# Side-chain swaps in a minibinder against bacteriophage lambda head decoration protein D

The target was bacteriophage lambda head decoration protein D, from Chromatiaceae.

Target sequence: MTIHVSQTSDAYAPQELVHGNTHMLLAEKVTVASGQTLTAGAILGKGAASKYYTASLNDLAGDPVADGRDDPVGILAHDVDASTADQSALMYTRGDFIEGACAADSSLNAATVKAALRALNIYLIAAE

Starting binder sequence: YSRNNMSEEMYEQVVEMVEVMLENAGGKNPELFKQYARVFMDIMAAQGSPEAVEMAMRIFMEAFRKS

A model of the two together, with the target as the first chain:
Amino acid sequence: MTIHVSQTSDAYAPQELVHGNTHMLLAEKVTVASGQTLTAGAILGKGAASKYYTASLNDLAGDPVADGRDDPVGILAHDVDASTADQSALMYTRGDFIEGACAADSSLNAATVKAALRALNIYLIAAE
Amino acid sequence: YSRNNMSEEMYEQVVEMVEVMLENAGGKNPELFKQYARVFMDIMAAQGSPEAVEMAMRIFMEAFRKS
């Protein structure tokens, strides 16, 4: 068995990835709109009727929509099956998260999404 | 349990997490329950209060047993 170890970064405590959020990790209860099956890490936008969607330029039918869901506001904390009904969910509103574990709809530019989240104190951190 | 061992913000976080778990039938889905437990532990670890974490865990686990 071969162990590969980075020089300087390996001197840090084992919980540094998660504890990067220890100062301010906040979540709130939101409503995920019906018609979606989402996984933890989904980047969310707030759409019509104050219901949450994967952040996207398009509605669930794939048509352009202008209800605000294209403005990323949080990270889904757990899997949600809203395929047949609205579902309550926890959305992180502040913290540090693994960039590769988070995704918005492909209609949005990833760099623009990352910058919008950073303005809200939600930081996507690249994993090695 | 008394709020004397918790900040108001932490108490509100616990209440919201329990509400979401109950509303999603998370106690009847073991895989989803594991996710709620991890979210709960991560948020509570960020608070740094062992007493509040212990009380919040009891509330969370009792809600699971009832669901």
């Amino acid at each position: 068995m071969t162990i590969h170890v980075s020089q300087t970064s390996d001197a840090y405590a084992p919980q540094e990835l998660v504890h990067g959020n220890t100062h301010m990790l906040l979540a709130e209860k939101v409503t995920v709109a019906s018609g979606q099956t989402l996984t933890a890490g989904a980047i969310l936008g707030k759409g019509a009727a104050s219901k949450y969607y994967t952040a996207s330029l398009n509605d669930l039918a794939g048509d352009p929509v202008a209800d605000g869901r294209d403005d990323p506001v949080g990270i889904l904390a757990h899997d949600v099956d809203a395929s047949t009904a609205d579902q309550s969910a926890l959305m992180y509103t502040r913290g540090d998260f693994i960039e590769g574990a988070c995704a918005a709809d492909s209609s949005l530019n990833a760099a623009t999404v990352k910058a919008a989240l950073r303005a809200l104190n939600i930081y996507l951190i690249a994993a090695e | 349990y008394s709020r004397n061992n918790m900040s108001e913000e932490m108490y509100e976080q616990v209440v919201e997490m329990v509400e979401v778990m109950l509303e999603n039938a998370g106690g009847k889905n073991p895989e989803l329950f594991k996710q709620y437990a991890r979210v709960f532990m991560d948020i509570m670890a960020a608070q740094g209060s062992p007493e509040a974490v212990e009380m919040a865990m009891r509330i969370f686990m009792e809600a699971f047993r009832k669901s």

All structures and binding outcomes here were predicted by computer, not measured.

1. The first candidate carried F40I, in the binder's second helix, where F40 had no stable contact with the target. It was likely a better binder than the starting design and became the running best. I40 made no stable contact either, but binder L32 gained target D79 and binder A46 gained target L25, while binder Q13, E19 and V39 lost their links to target A27, K29 and Y92, respectively. The smaller side chain may have let the helices settle differently.

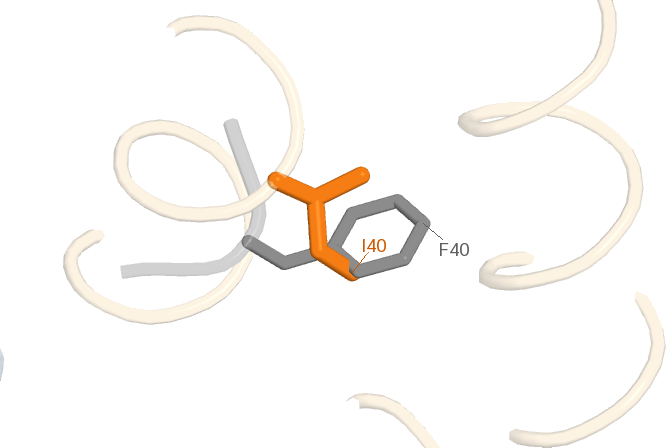
F40I, with the old side chain gray and the new one orange; target residues, blue in close-ups, are too distant to appear here. Only one of the repeated predictions is pictured each time, with dashes for its possible hydrogen bonds; the text follows the consensus of the predictions, so the two can differ.

2. In G27S/Y36E/R38K/M55Q, two swaps fell at the interface, where second-helix Y36 had rested against target H78 and R38 had grazed target P14. Given these swaps, the binder was expected to bind far worse. Binder E36 still met target H78, and K38 brushed target Q15. Losing an aromatic partner for histidine, or a flexible loop glycine, may have been costly.

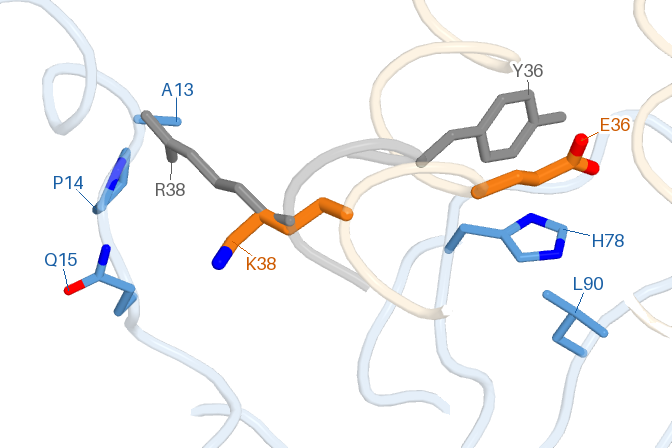
Y36E and R38K, with target P14, Q15, H78 and L90.

3. Next came E19T/D42E/A46V. Binder E19 had no lasting partner; on the second helix, D42 had skimmed target V18, T22 and L25, and A46 had leaned on target L25. The swaps likely made the binder much looser than the running best. It could not be placed reliably on the target, so contacts offered no explanation.

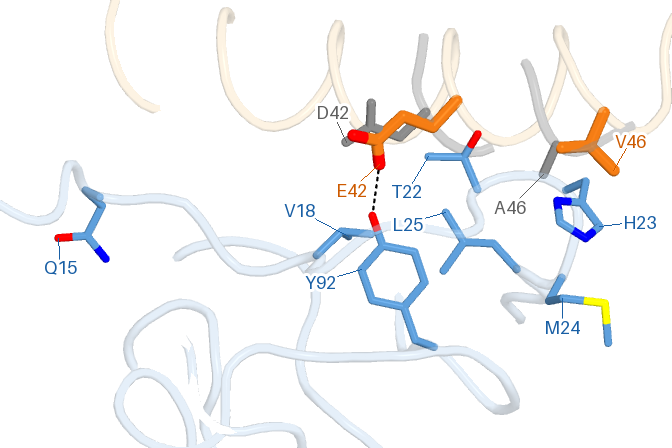
A46V and D42E, with target V18, T22, H23 and L25.

4. E16D/M21K/L32W/Y36F replaced binder E16, L32 and Y36, which had touched target K29, D79 and H78, respectively, and M21, then without a regular partner. The prediction was a large loss for binding. No dependable arrangement of the complex emerged. Bulky tryptophan or a charge replacing methionine could have disturbed packing, but neither was tested alone.

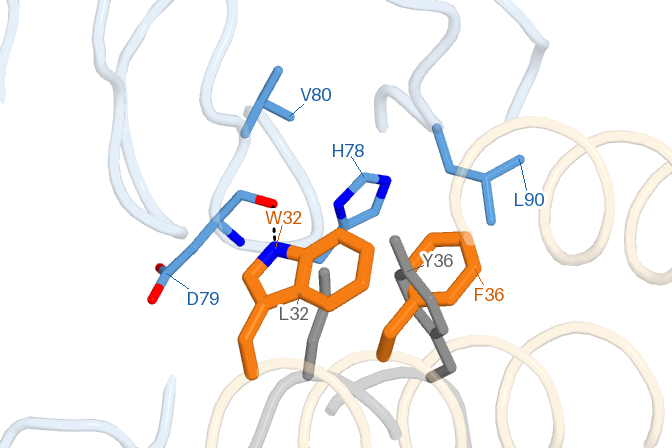
Y36F and L32W, with target H78, D79, V80 and L90.

5. N29H changed a binder loop residue that had no persistent target contact. Predicted binding was down, and the running best kept only F40I. The new histidine lightly touched target D81, a contact too marginal to explain the decline.

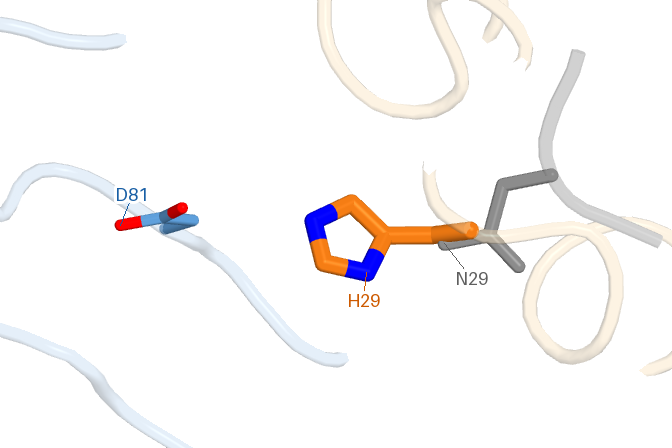
N29H, with target D81.

6. E23D/N29H/L32A/A52D included that loop swap again. First-helix E23 had hydrogen-bonded to target S88, second-helix L32 had lain against target D79, and binder N29 and A52 had no regular partners. This was likely a better binder, and all four swaps were carried forward. The binder shifted: D23 only grazed target Q87, A32 let go, and N24 gained packing against target H78 and Q87. Shorter side chains may have allowed a better seating. Since N29H alone had been unfavorable, the gain presumably depended on one or more of its companions.

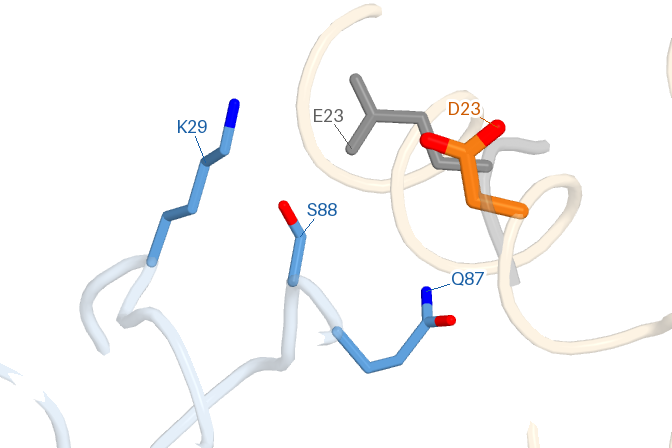
E23D, with target K29, Q87 and S88.

7. Of the binder residues changed in S7T/H29D/I43S/K66A, only second-helix I43 had engaged the target, at A27 and Y92. With these swaps, the binder was expected to bind far worse. S43 merely skimmed target L25, L26 and A27, and binder N24 lost target H78. Small, polar serine probably left a hydrophobic patch poorly covered, and new polar bonds to target K29 and S88 apparently could not compensate.

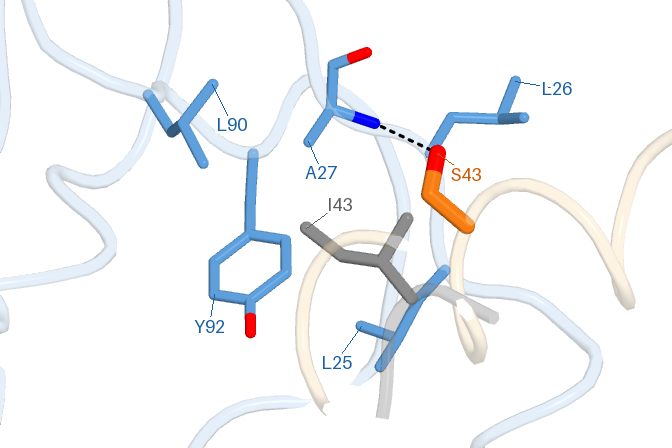
I43S, with target L25, L26, A27, L90 and Y92.

8. M17W/M21Q/N24Q/I43Y altered both contacting helices. Binder M17 and M21 had shared target L90, with M21 also reaching target H78. Binder N24 had hydrogen-bonded to the backbone of target S88, and I43 had covered target A27 and Y92. The swaps likely made a much looser binder. Its position was uncertain; the large rings may not have fitted, and glutamine may have been too long for the backbone bond.

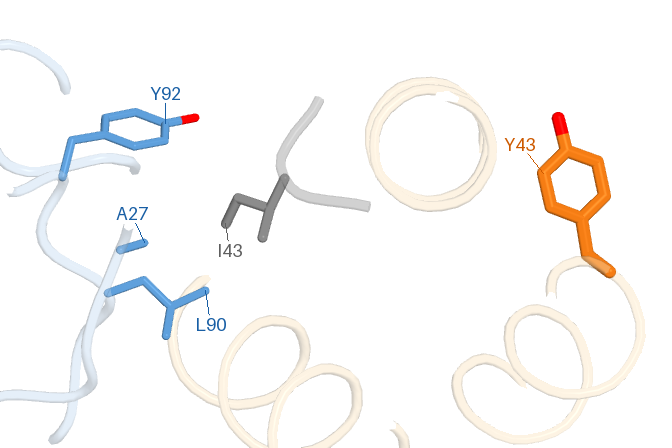
I43Y overlaid on the earlier design's pose, with target A27, L90 and Y92.

9. Before E16D/D23Q/Q35L/R38Q, binder E16 had touched target K29 and D23 had grazed target Q87. On the second helix, Q35 had hydrogen-bonded to both backbone and side chain of target D79, and R38 had formed a salt bridge with the target's E16. The swaps were a large predicted loss. The binder shifted, L35 met target P14, and Q38 disengaged, although binder D16 gained a salt bridge to target K29. Leucine's side chain cannot hydrogen-bond and glutamine lacks charge, so the second helix plausibly lost its polar anchors.

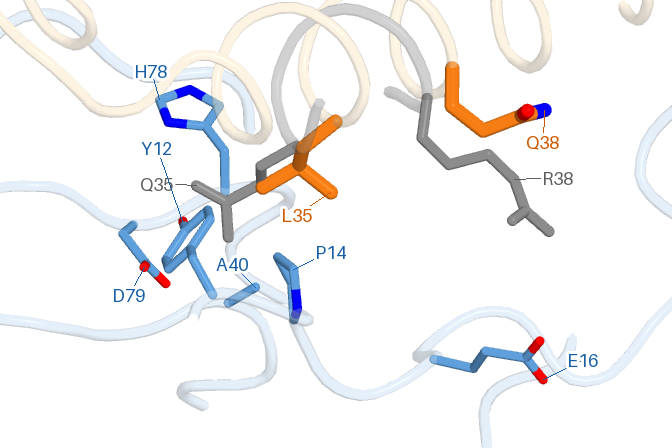
Q35L and R38Q, with target P14, E16, H78 and D79.

10. In E16F/D23E/I43V/A46G, binder E16 had met target K29, D23 had brushed target Q87, I43 had covered target A27 and Y92, and A46 had sat against target H23 and L25. Computed binding was sharply down. Binder F16 spread over target E28, K29 and L90, and E23 bonded to target K29 and S88, but V43 and G46 kept only glancing contacts. Thinner hydrophobic packing, or glycine's tendency to weaken helices, may have outweighed the additions.

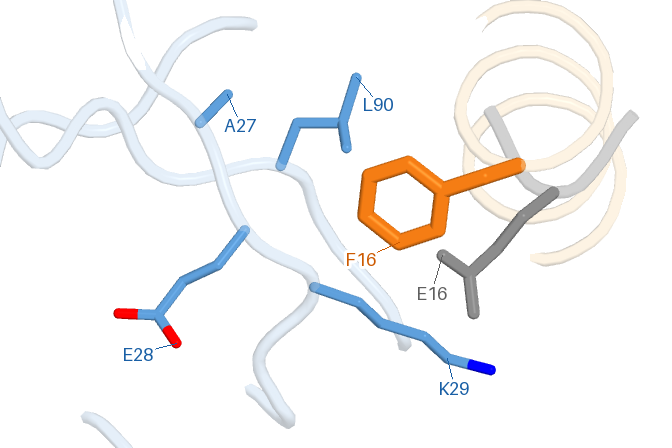
E16F, with target A27, E28, K29 and L90.

11. E16D/M17H/M21D/A46L replaced first-helix residues that had touched target K29, L90 and H78, plus the alanine beside target H23 and L25. This was likely a far poorer binder than the running best. No trustworthy placement was found. Polar replacements for both methionines would plausibly suit the hydrophobic target L90 badly.

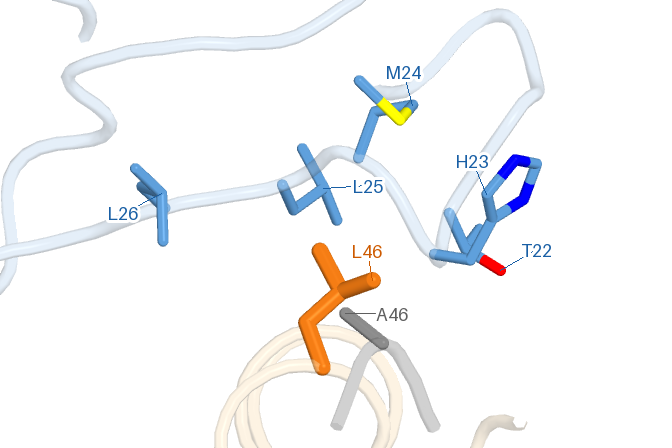
A46L, with target T22, H23, M24, L25 and L26.

12. E19D/F33I/K34F changed residues on the binder's first and second helices, none in sustained contact with the target. Given these swaps, the binder was predicted to bind better, and it became the running best. The new residues also stayed out of the interface, and binder N24 lost target H78. The contacts did not explain the gain; altered packing within the binder was one possibility.

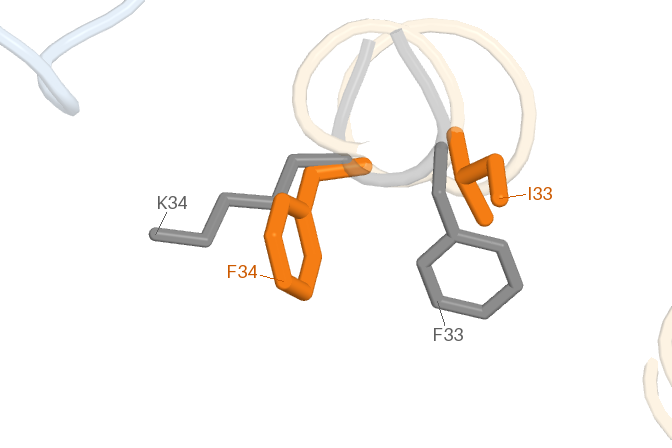
K34F and F33I, with no target residue near enough to show.

13. In D23S/K28R/A46I, binder D23 had grazed target Q87 and S88, loop residue K28 had brushed target D81, and A46 had rested on target H23 and L25. The swaps likely made the binder looser. I46 met target T22 and M24 instead, while binder E16, N24 and I43 lost target K29, Q87 and A27, respectively. The larger residue at position 46 may have nudged the binder away from these partners.

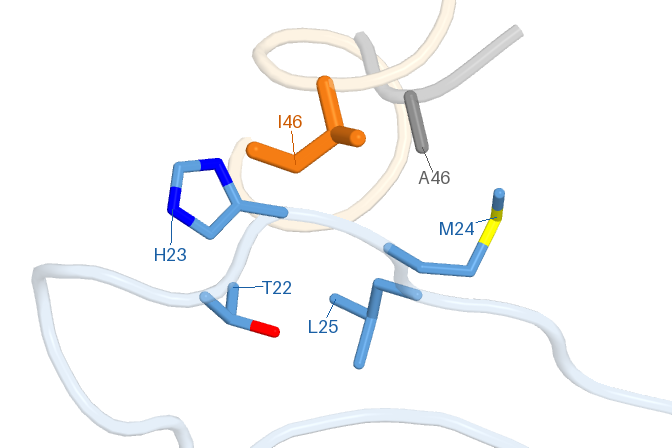
A46I, with target T22, H23, M24 and L25.

14. L22A shortened a first-helix residue with no stable target contact. The swap was a predicted loss for binding. A22 likewise had no partner on the target, so the cause may have been internal, with leucine helping to hold the binder's helices together.

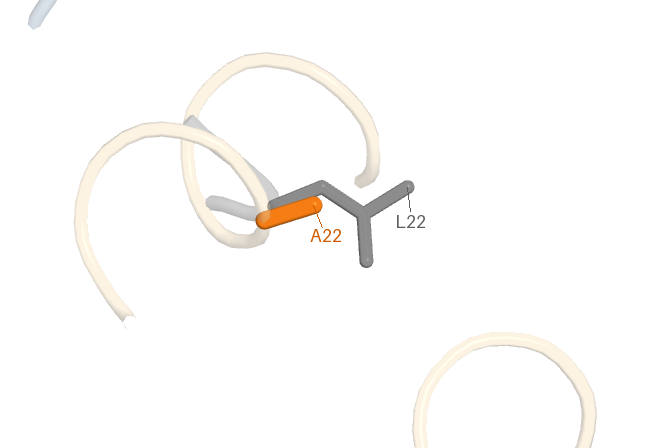
L22A, with no target residue near enough to show.

15. G27S/Y36V/V39L changed the binder's loop glycine along with Y36 and V39, which had lain against target H78 and A77, respectively. Predicted binding was steeply down. The complex could not be modelled with confidence. As in the second candidate, G27 and Y36 were lost together, so their roles could not be separated; crowding by leucine was also possible.

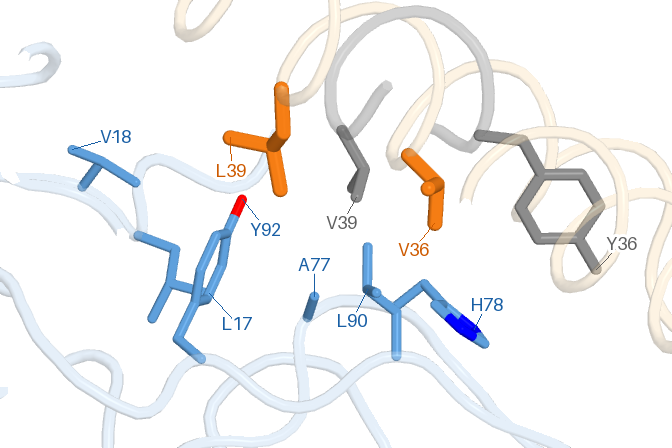
V39L and Y36V, with target A77, H78, L90 and Y92.

16. In A32Q/R38L/V39A/I59R, binder R38 had formed the salt bridge to target E16 and V39 had touched target A77, while binder A32 and third-helix I59 had no regular partners. This was likely a far poorer binder than the running best. It had no reliable placement. Leucine could not have kept the salt bridge, and arginine at position 59 may have upset the fold.

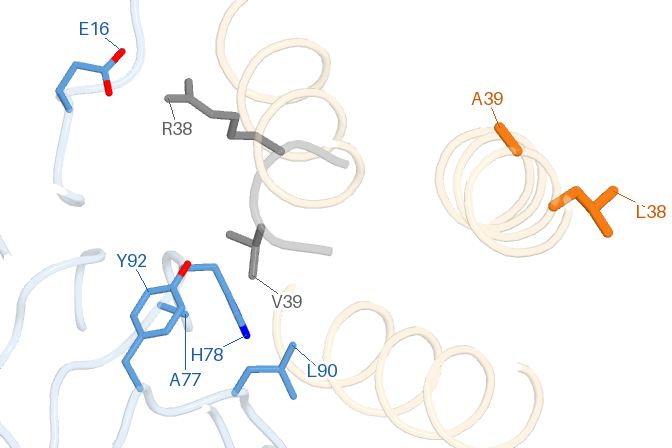
R38L and V39A overlaid on the earlier design's pose, with target E16, A77, H78, L90 and Y92.

The overall best was candidate 12, which carried E19D/E23D/N29H/L32A/F33I/K34F/F40I/A52D and was predicted to bind far better than the start, with a confidently modelled interface.

Final binder sequence: YSRNNMSEEMYEQVVEMVDVMLDNAGGKHPEAIFQYARVIMDIMAAQGSPEDVEMAMRIFMEAFRKS

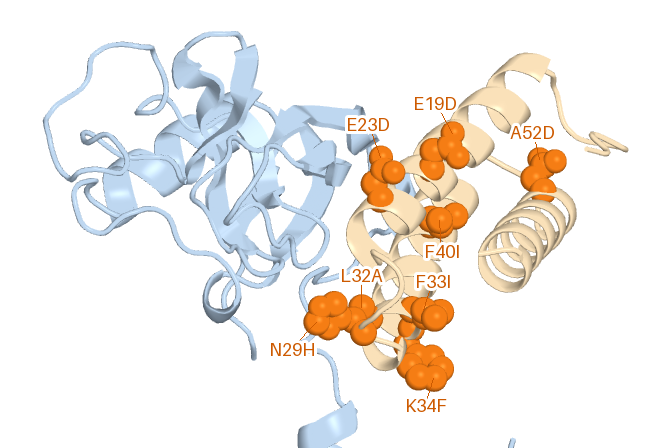
The final complex, with the target pale blue, the binder pale orange and side chains that differ from the start as orange spheres.

The predictions favored a hydrophobic center built from two binder helices. On the first, M17, V20 and M21 gathered around target L90. On the second, aromatic Y36 met target H78, compact V39 met target A77, and I43 covered target A27 and Y92. Alanine suited binder position 46, beside target H23 and L25; every candidate with a larger or smaller residue there fared worse.

Around this center, they favored polar side chains with specific partners: the amide of binder N24 for the backbone of target S88, the amide of Q35 for target D79, and the positive charge of R38 for target E16.

The predictions argued against polar or bulky replacements in the center, removing those polar anchors, and trimming binder L22, although only the last was tested in isolation. Extra salt bridges to target K29 did not rescue candidates that gave up other contacts. Every predicted gain kept the central residues and polar anchors and changed positions at the edge of the interface or outside it.